# Changes to a minibinder against a HicB-like antitoxin domain

The target was a HicB-like antitoxin of toxin-antitoxin system domain-containing protein.

Target sequence: MDKYLFPAIFEPGEVKGYCVTFPDLPGCITEGDTLEEALHMAKDALELHLYGMEEDGDYIPDPTPPEKVKAPEGGFVTIIEAWMPLIRDEMANKAVKKTLTIPKWLNDLAEKKQVNFSHLLQVSLKKHLGINEKTRLKG

Starting binder sequence: MDRREKYITLQRYLRQPEPDPEEAVQDPEFVEAFNFFKNSPMLKKAMKEDPRIKKFVEEVEKLL

In silico complex, binder last:
């Protein structure tokens, strides 16, 4: 499922800004020093929380309808959207360390020519797997 | 681990109905994530709202 909509409770922070909680996702909590920052952090926290649940095979509950969520005094409820393909792509592209051995003569020659081992390995793996991503930039 | 990976690791334990502090402190990734977040406003708020999380965090601190 690529998109989730969950109600969030926003409450004024102790000093400034807002604290954000998700009634359907216990422990999914964040804050921001402004409303705009709190909204951004809420989307980020929701996406991270749901990503972790997907990776662990946890059951993701159905969201409570926002009109049934009770905000405490001084707080309010809004809907936060999670767009999962972005975080899944970001996590899939994170670097993973691989410990390898190669013959010394090959290593010494590659180092003398200043080869980027990681880049060359990635190019070679993509070729072997039939993957062509020359036109795509990844962050 | 970066911040996002630390958040995911921390929340894996906090989501459990009865998280085990002794198991958690044996996981190096949890310990790294916990030390990163332990004085954060986020974790302080979680402890205020959820006595289960408060108990877990206090027990982890005793074991570390």
């Amino acid at each position: 499922m690529d998109k989730y909509l969950f109600p969030a409770i926003f409450e004024p922070g102790e000093v400034k800004g807002y604290c954000v909680t998700f009634p359907d996702l216990p422990g999914c909590i964040t804050e921001g020093d402004t409303l705009e920052e709190a909204l951004h952090m809420a989307k980020d926290a929701l996406e991270l929380h749901l990503y972790g649940m997907e990776e662990d095979g946890d059951y993701i509950p159905d969201p409570t309808p926002p009109e049934k969520v009770k905000a405490p005094e001084g707080g309010f409820v809004t809907i936060i959207e999670a767009w999962m393909p972005l975080i899944r792509d970001e996590m899939a592209n994170k670097a993973v360390k691989k410990t390898l051995t190669i013959p010394k003569w090959l290593n010494d020659l590659a180092e003398k020519k200043q080869v980027n081992f990681s880049h060359l390995l990635q190019v070679s793996l993509k070729k072997h797997l039939g993957i062509n991503e020359k036109t795509r930039l990844k962050g | 681990m970066d911040r996002r990976e630390k958040y995911i690791t921390l929340q894996r334990y906090l989501r459990q109905p009865e998280p085990d502090p002794e198991e958690a402190v044996q996981d190096p990734e949890f310990v790294e994530a916990f030390n990163f977040f332990k004085n954060s406003p986020m974790l302080k708020k979680a402890m205020k709202e959820d006595p289960r999380i408060k108990k877990f965090v206090e027990e982890v601190e005793k074991l570390l």

All structures and binding outcomes described here were predicted by computation, and none was measured.

## Step 1: R4I

R4I made predicted binding weaker, and the starting sequence remained the working design. Arg4, in the binder's first helix, had formed salt bridges with target Asp44 and Glu90 and rested against Leu48. Isoleucine cannot pair with either acid, a likely cause of the loss, although the variant could not be placed reliably on the target.

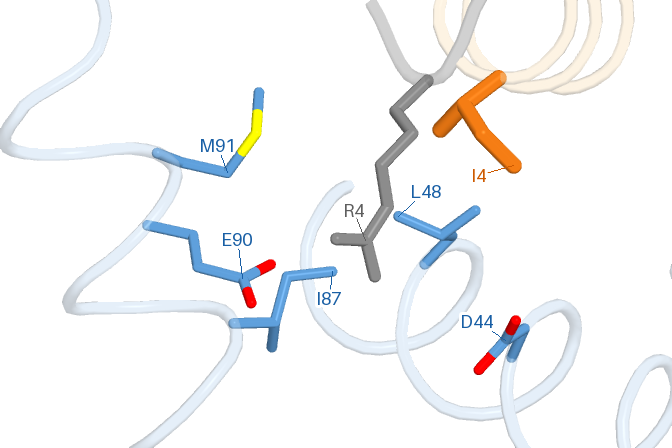
R4I beside target Asp44, Leu48 and Glu90, with the old side chain in gray, the new one in orange and target residues in blue. Throughout, dashed lines are the polar contacts of just the one model drawn; the text goes by what most predictions agree on, which may be fewer bonds.

## Step 2: Y7L

Predicted binding was essentially unchanged by Y7L, which was not kept. In helix 1, Tyr7 had lain against target Leu48 and His49, whereas leucine only grazed Ile29. Binder Gln11 lost a hydrogen bond to the target backbone, but binder Met42 gained contacts with target Thr30 and Glu31, which may have compensated.

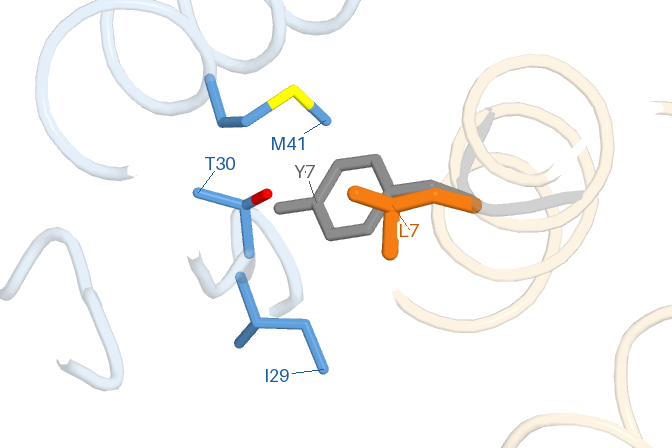
Y7L near target Ile29, Thr30 and Met41, with the old binder overlaid on the new pose.

## Step 3: R4L

R4L was expected to hurt binding greatly and was discarded. No dependable pose emerged. Like isoleucine, leucine could in principle suit target Leu48 but offered no charge for Asp44 and Glu90, suggesting that a hydrophobic side chain could not stand in for the salt bridges.

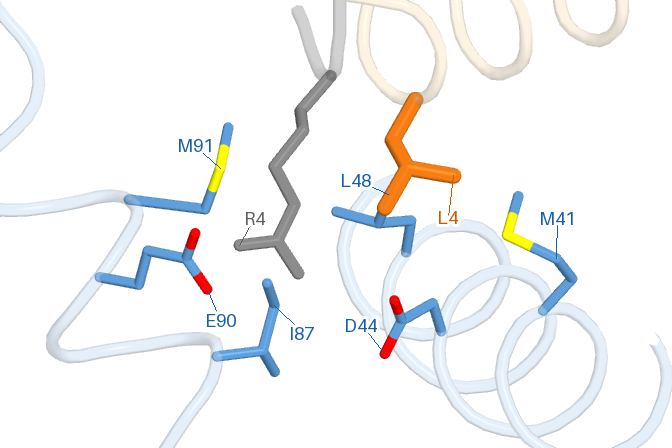
R4L with target Asp44, Leu48, Ile87 and Glu90.

## Step 4: Q11M

With Q11M, predicted binding was stronger, and the variant became the working design. Gln11 in helix 1 had hydrogen-bonded to the backbone of target Gly27 and touched His49. Methionine instead met Leu48, a suitably nonpolar partner.

The binder also shifted. Its Arg3 gained salt bridges with target Glu31 and Asp33 and contact with Glu37, while its Arg4 left target Leu48 and its Arg15 lost links to target Met53 and Asp56. The benefit may have come from this rearrangement as well as from the methionine contact.

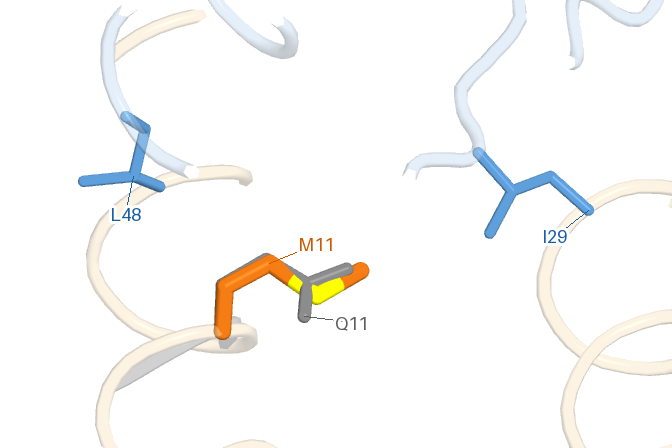
Q11M near target Ile29 and Leu48, with the old binder overlaid on the new pose.

## Step 5: R3L

Predicted binding became much weaker with R3L, so the change was dropped. Arg3 in helix 1 had paired with target Glu31, Asp33 and Glu37 while lying against Met41. Leucine held no lasting contact, and as the binder moved, its Tyr7 lost a hydrogen bond to the backbone of target Ile29. The positive charge in this acidic cluster appeared to anchor the pose.

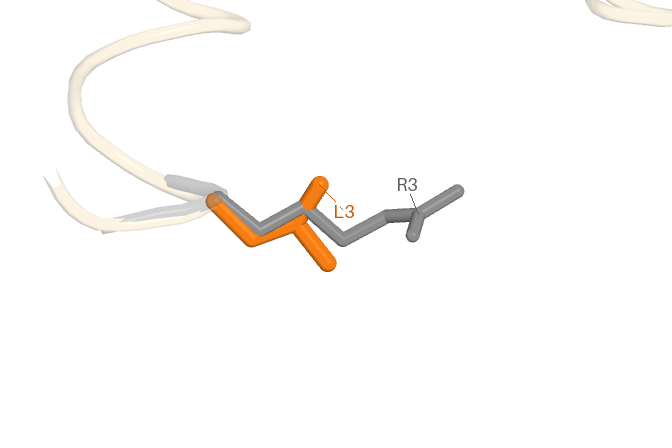
R3L with the old binder overlaid on the new pose and no target residue near enough to draw.

## Step 6: Y7F/S40I

Y7F/S40I gave much weaker predicted binding and was rejected. Binder Tyr7 had hydrogen-bonded to the backbone of target Ile29 amid Thr30, Met41, Ala45 and Leu48, while Ser40, in a binder loop, had only brushed target Glu31. Phenylalanine lacks the hydroxyl for that bond, but with two changes and no reliable pose, the cause remained open.

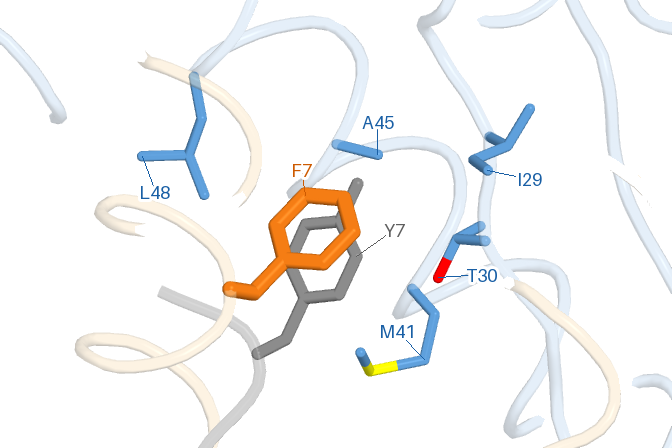
Y7F among target Ile29, Thr30, Met41, Ala45 and Leu48.

## Step 7: R3N/F37N

The pair R3N/F37N was expected to hurt severely and was not retained. Neither asparagine engaged the target consistently, and the pose moved. Binder Phe37, in helix 3, had only skimmed target Glu31, so losing the salt bridges of binder Arg3 seemed the likelier cause. An effect of F37N on the binder's own fold could not be excluded.

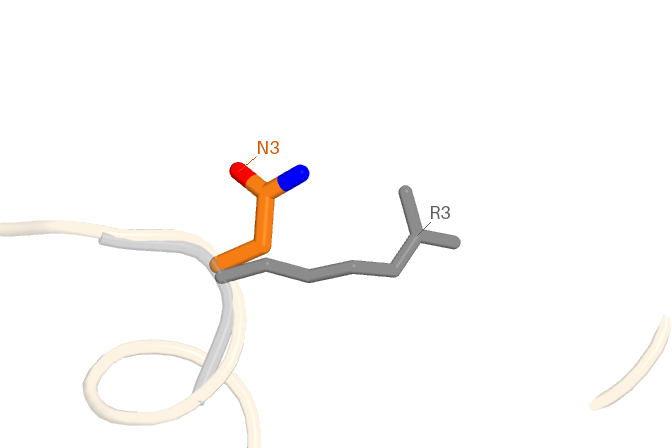
R3N with the old binder overlaid on the new pose and no target residue within drawing range.

## Step 8: R3H/M42A

Predicted binding was far weaker for R3H/M42A, which was set aside. Binder His3 touched target Met41 but made none of arginine's salt bridges. In helix 4, Ala42 still met target Ile29 and Thr30 but lost methionine's contacts with Glu31. The pose shifted, and binder Met11 came away from target Leu48. Either change could have contributed.

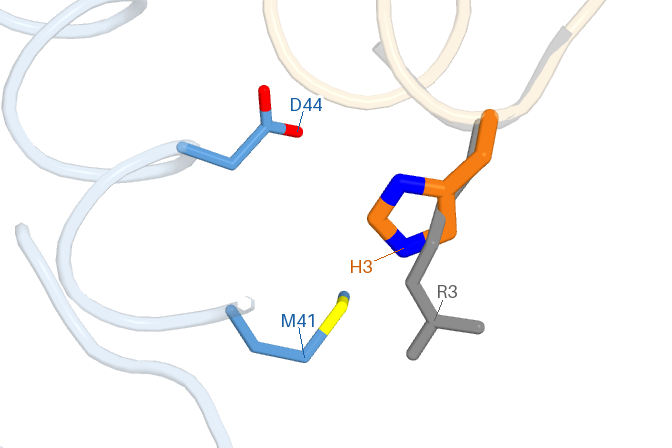
R3H near target Met41 and Asp44, with the old binder overlaid on the new pose.

## Step 9: R4Y/M42N

R4Y/M42N left predicted binding much weaker and was abandoned. The modelled pose was too uncertain for contacts to be read. Tyrosine removed the charge that had faced target Asp44 and Glu90, and asparagine put a short polar group where methionine had covered target Ile29, Thr30 and Glu31. Both were plausible liabilities.

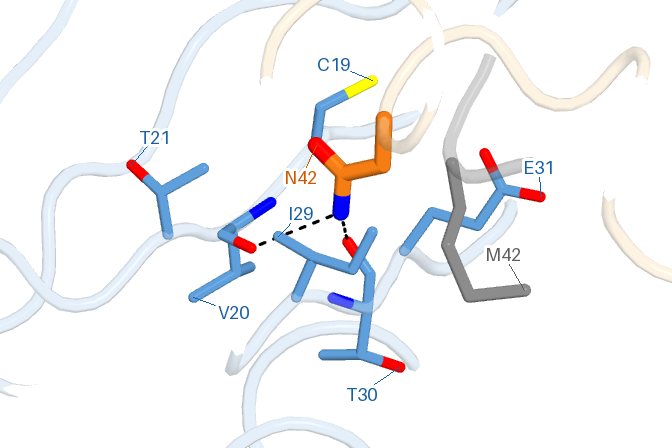
M42N with target Cys19, Ile29, Thr30 and Glu31.

## Step 10: R3H/R12P

R3H/R12P was expected to hurt binding and was not adopted. Binder His3 hydrogen-bonded to target Glu37 and touched Met41, but this mostly neutral side chain formed no salt bridges. Pro12 removed a positive charge near target Lys94, though proline may also have strained helix 1, where Arg15 lost its hydrogen bond to target His49. The effects of the two changes could not be separated.

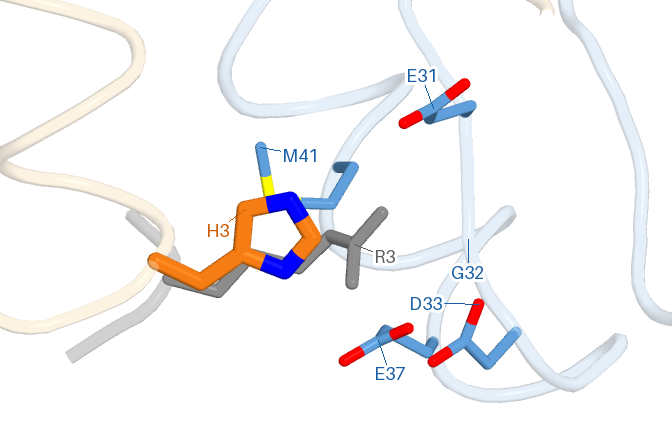
R3H facing target Glu31, Asp33, Glu37 and Met41.

## Step 11: R3Y/R4H

Weaker predicted binding followed R3Y/R4H, and both arginines stayed. Binder Tyr3 gave up the acidic cluster for glancing contact with target Met41, Asp44 and Leu48. Binder His4 still reached target Asp44 and Glu90, through hydrogen bonds in place of salt bridges. The pose shifted and binder Tyr7 lost its bond to target Ile29, suggesting that the uncharged pair held helix 1 less well.

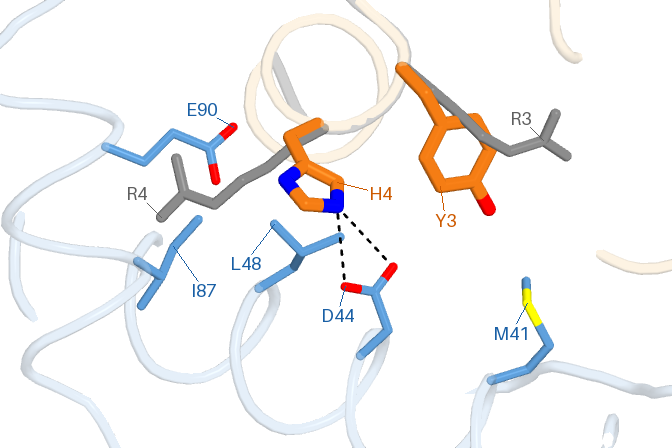
R3Y/R4H near target Met41, Asp44, Leu48 and Glu90, with the old binder overlaid on the new pose.

## Step 12: Y7Q

Y7Q made predicted binding weaker and was not kept. Glutamine retained only target Leu48 from tyrosine's partners, and in the altered pose binder Arg3 lost its salt bridges with target Glu31 and Asp33. Leucine had been tolerated here before Q11M, so tyrosine probably mattered more once it bonded to the target backbone and lay against Met41 and Ala45.

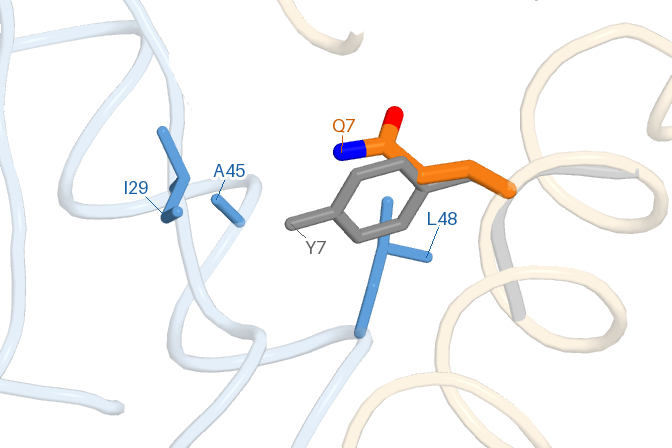
Y7Q near target Ile29, Ala45 and Leu48, with the old binder overlaid on the new pose.

## Step 13: K45F

K45F was expected to hurt, and the working design stood. Lys45 in helix 4 had touched target Thr21 and Ile29, and phenylalanine added Glu11 and Cys19. However, the binder moved, and its Arg3 separated from target Glu31 and Asp33. The ring's broader local contact apparently did not repay that distant loss.

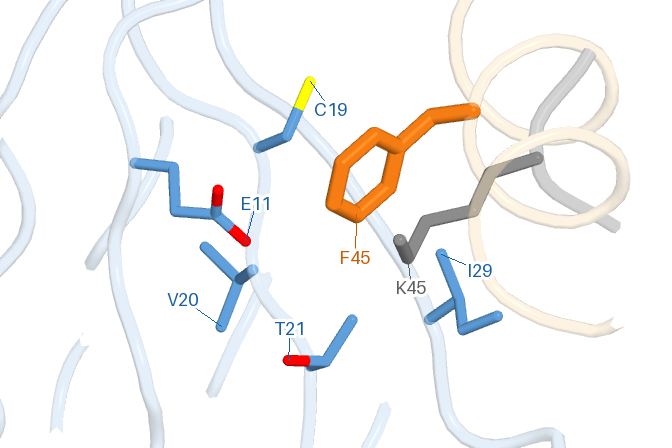
K45F against target Glu11, Cys19, Thr21 and Ile29.

## Step 14: P41Q/E49Q

Predicted binding was stronger with P41Q/E49Q, and both helix 4 changes entered the working design. Binder Pro41 had scarcely reached target Glu31, whereas Gln41 lay against Gly13 and Cys19, hydrogen-bonded to the Glu14 backbone and bonded through its own backbone to Glu31. Binder Gln49 lightly touched target Gly27 and Ile29, where glutamate had held no stable contact.

Unlike proline, glutamine can donate hydrogen bonds, and E49Q removed a negative charge near an acidic target surface. Either could have helped, since neither was tested alone.

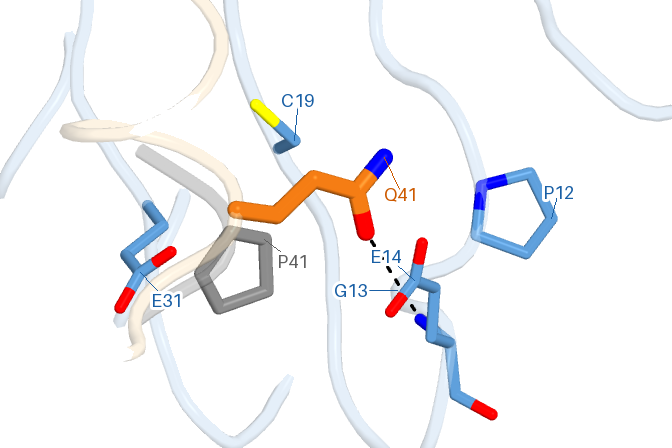
P41Q beside target Gly13, Glu14, Cys19 and Glu31.

## Step 15: R4E

R4E produced far weaker predicted binding and was rejected. The glutamate found a hydrogen bond to target His40, but both salt bridges disappeared and its negative charge sat beside target Asp44, probably causing repulsion. Binder Tyr7 also lost contact with target Leu48.

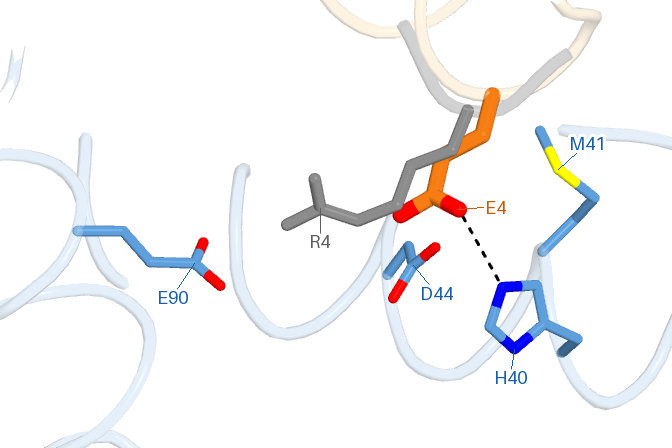
R4E with target His40, Asp44 and Glu90.

## Step 16: R15K

R15K made little difference to predicted binding, so arginine stayed. Lysine at this helix 1 position preserved the hydrogen bond to target His49 but no longer touched Gly52, and binder Asp27 gained a salt bridge with target Lys97. Either long, basic side chain seemed adequate.

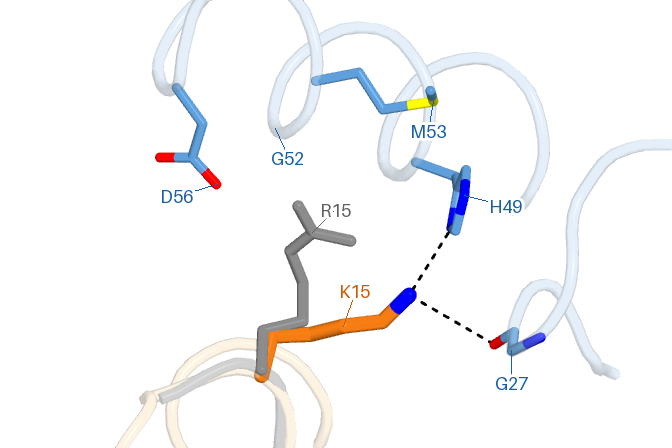
R15K near target His49, Gly52 and Asp56.

## Step 17: R4P

R4P was expected to hurt binding badly and was discarded. Proline touched target Met41 but could not pair with Asp44 or Glu90, and binder Met11 lost contact with target Leu48. The missing charge was again a likely explanation, perhaps compounded by proline's constraint on the backbone.

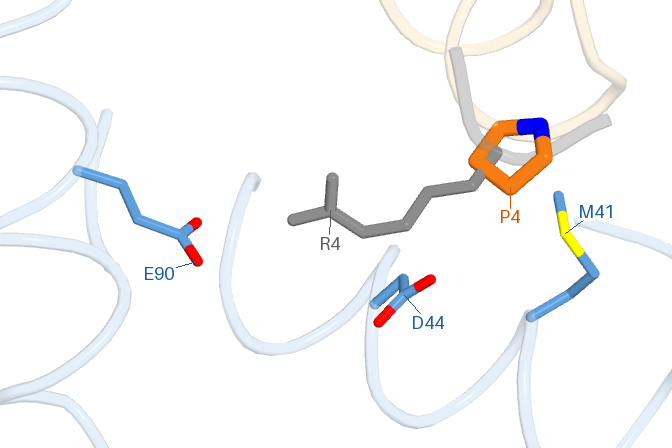
R4P beside target Met41, Asp44 and Glu90.

## Step 18: K45R

Predicted binding held about level with K45R, which was not carried forward. In the working design, Lys45 now formed a salt bridge with target Glu11 and lay across Cys19 and Ile29. Arginine reproduced these contacts, consistent with both residues offering a positive charge on a long, flexible stem.

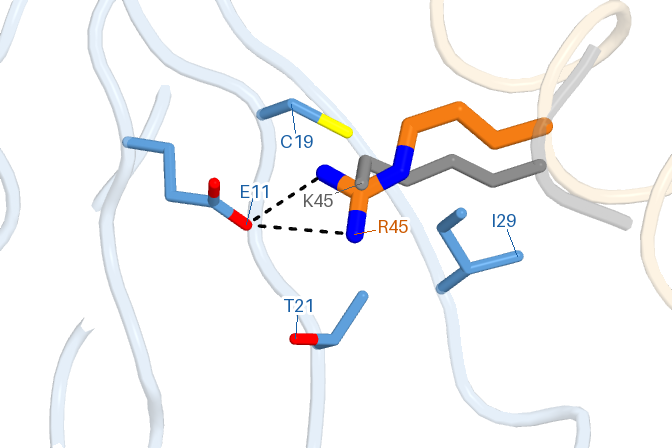
K45R with target Glu11, Cys19, Thr21 and Ile29.

## Step 19: A46L

A46L was expected to help binding and joined the working design. Ala46 in helix 4 had only just reached target Ile29, whereas leucine settled against both Ile29 and Gly27. The larger nonpolar side chain probably filled spare room there, outweighing the loss of the hydrogen bond between the binder's Gln41 backbone and target Glu31.

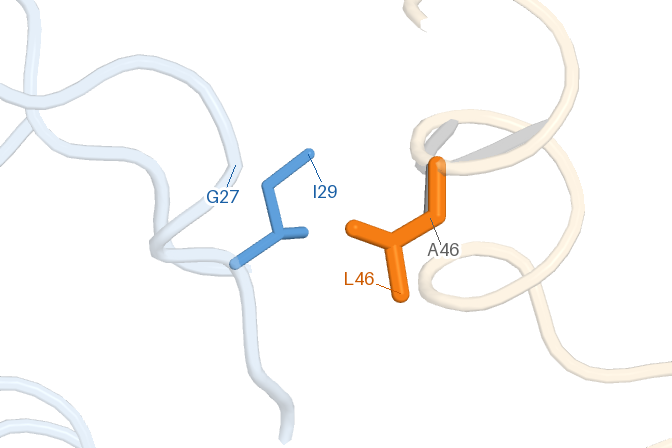
A46L against target Gly27 and Ile29.

## The final design: Q11M/P41Q/A46L/E49Q

The best design overall carried Q11M/P41Q/A46L/E49Q. Its predicted binding was much stronger than that of the starting binder, and its interface was modelled with confidence.

Final binder sequence: MDRREKYITLMRYLRQPEPDPEEAVQDPEFVEAFNFFKNSQMLKKLMKQDPRIKKFVEEVEKLL

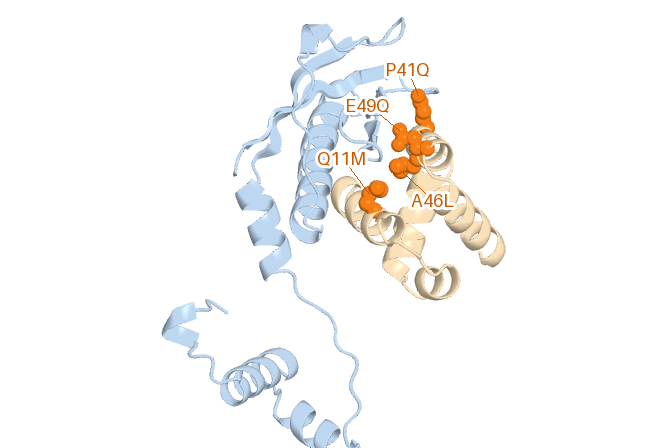
The final complex, with the target in pale blue, the binder in pale orange and the side chains of Q11M/P41Q/A46L/E49Q as orange spheres.

## What the predictions favored

On binder helix 1, the predictions favored two arginines: Arg3 for target Glu31, Asp33 and Glu37, and Arg4 for target Asp44 and Glu90. Binder Tyr7 supplied a ring for the surface around target Met41, Ala45 and Leu48, together with a hydrogen bond to the Ile29 backbone. Nonpolar methionine was preferred to glutamine at position 11, beside target Leu48, and either arginine or lysine served at position 15, beside target His49.

On helix 4, they favored nonpolar Met42 and Leu46 over target Ile29, with lysine or arginine at position 45 near target Glu11. Binder Gln41 and Gln49, favored as a pair, ended up hydrogen-bonded to the target backbone at Glu14 and Gly27, respectively. Binder Lys44 paired with target Glu14 but was never varied.

The predictions argued against replacing either Arg3 or Arg4 with a neutral residue, placing an acid at position 4, exchanging Tyr7 for glutamine, or putting phenylalanine at position 45. Extra local contact was no advantage when it came with a pose that drew Arg3 away from its acidic partners.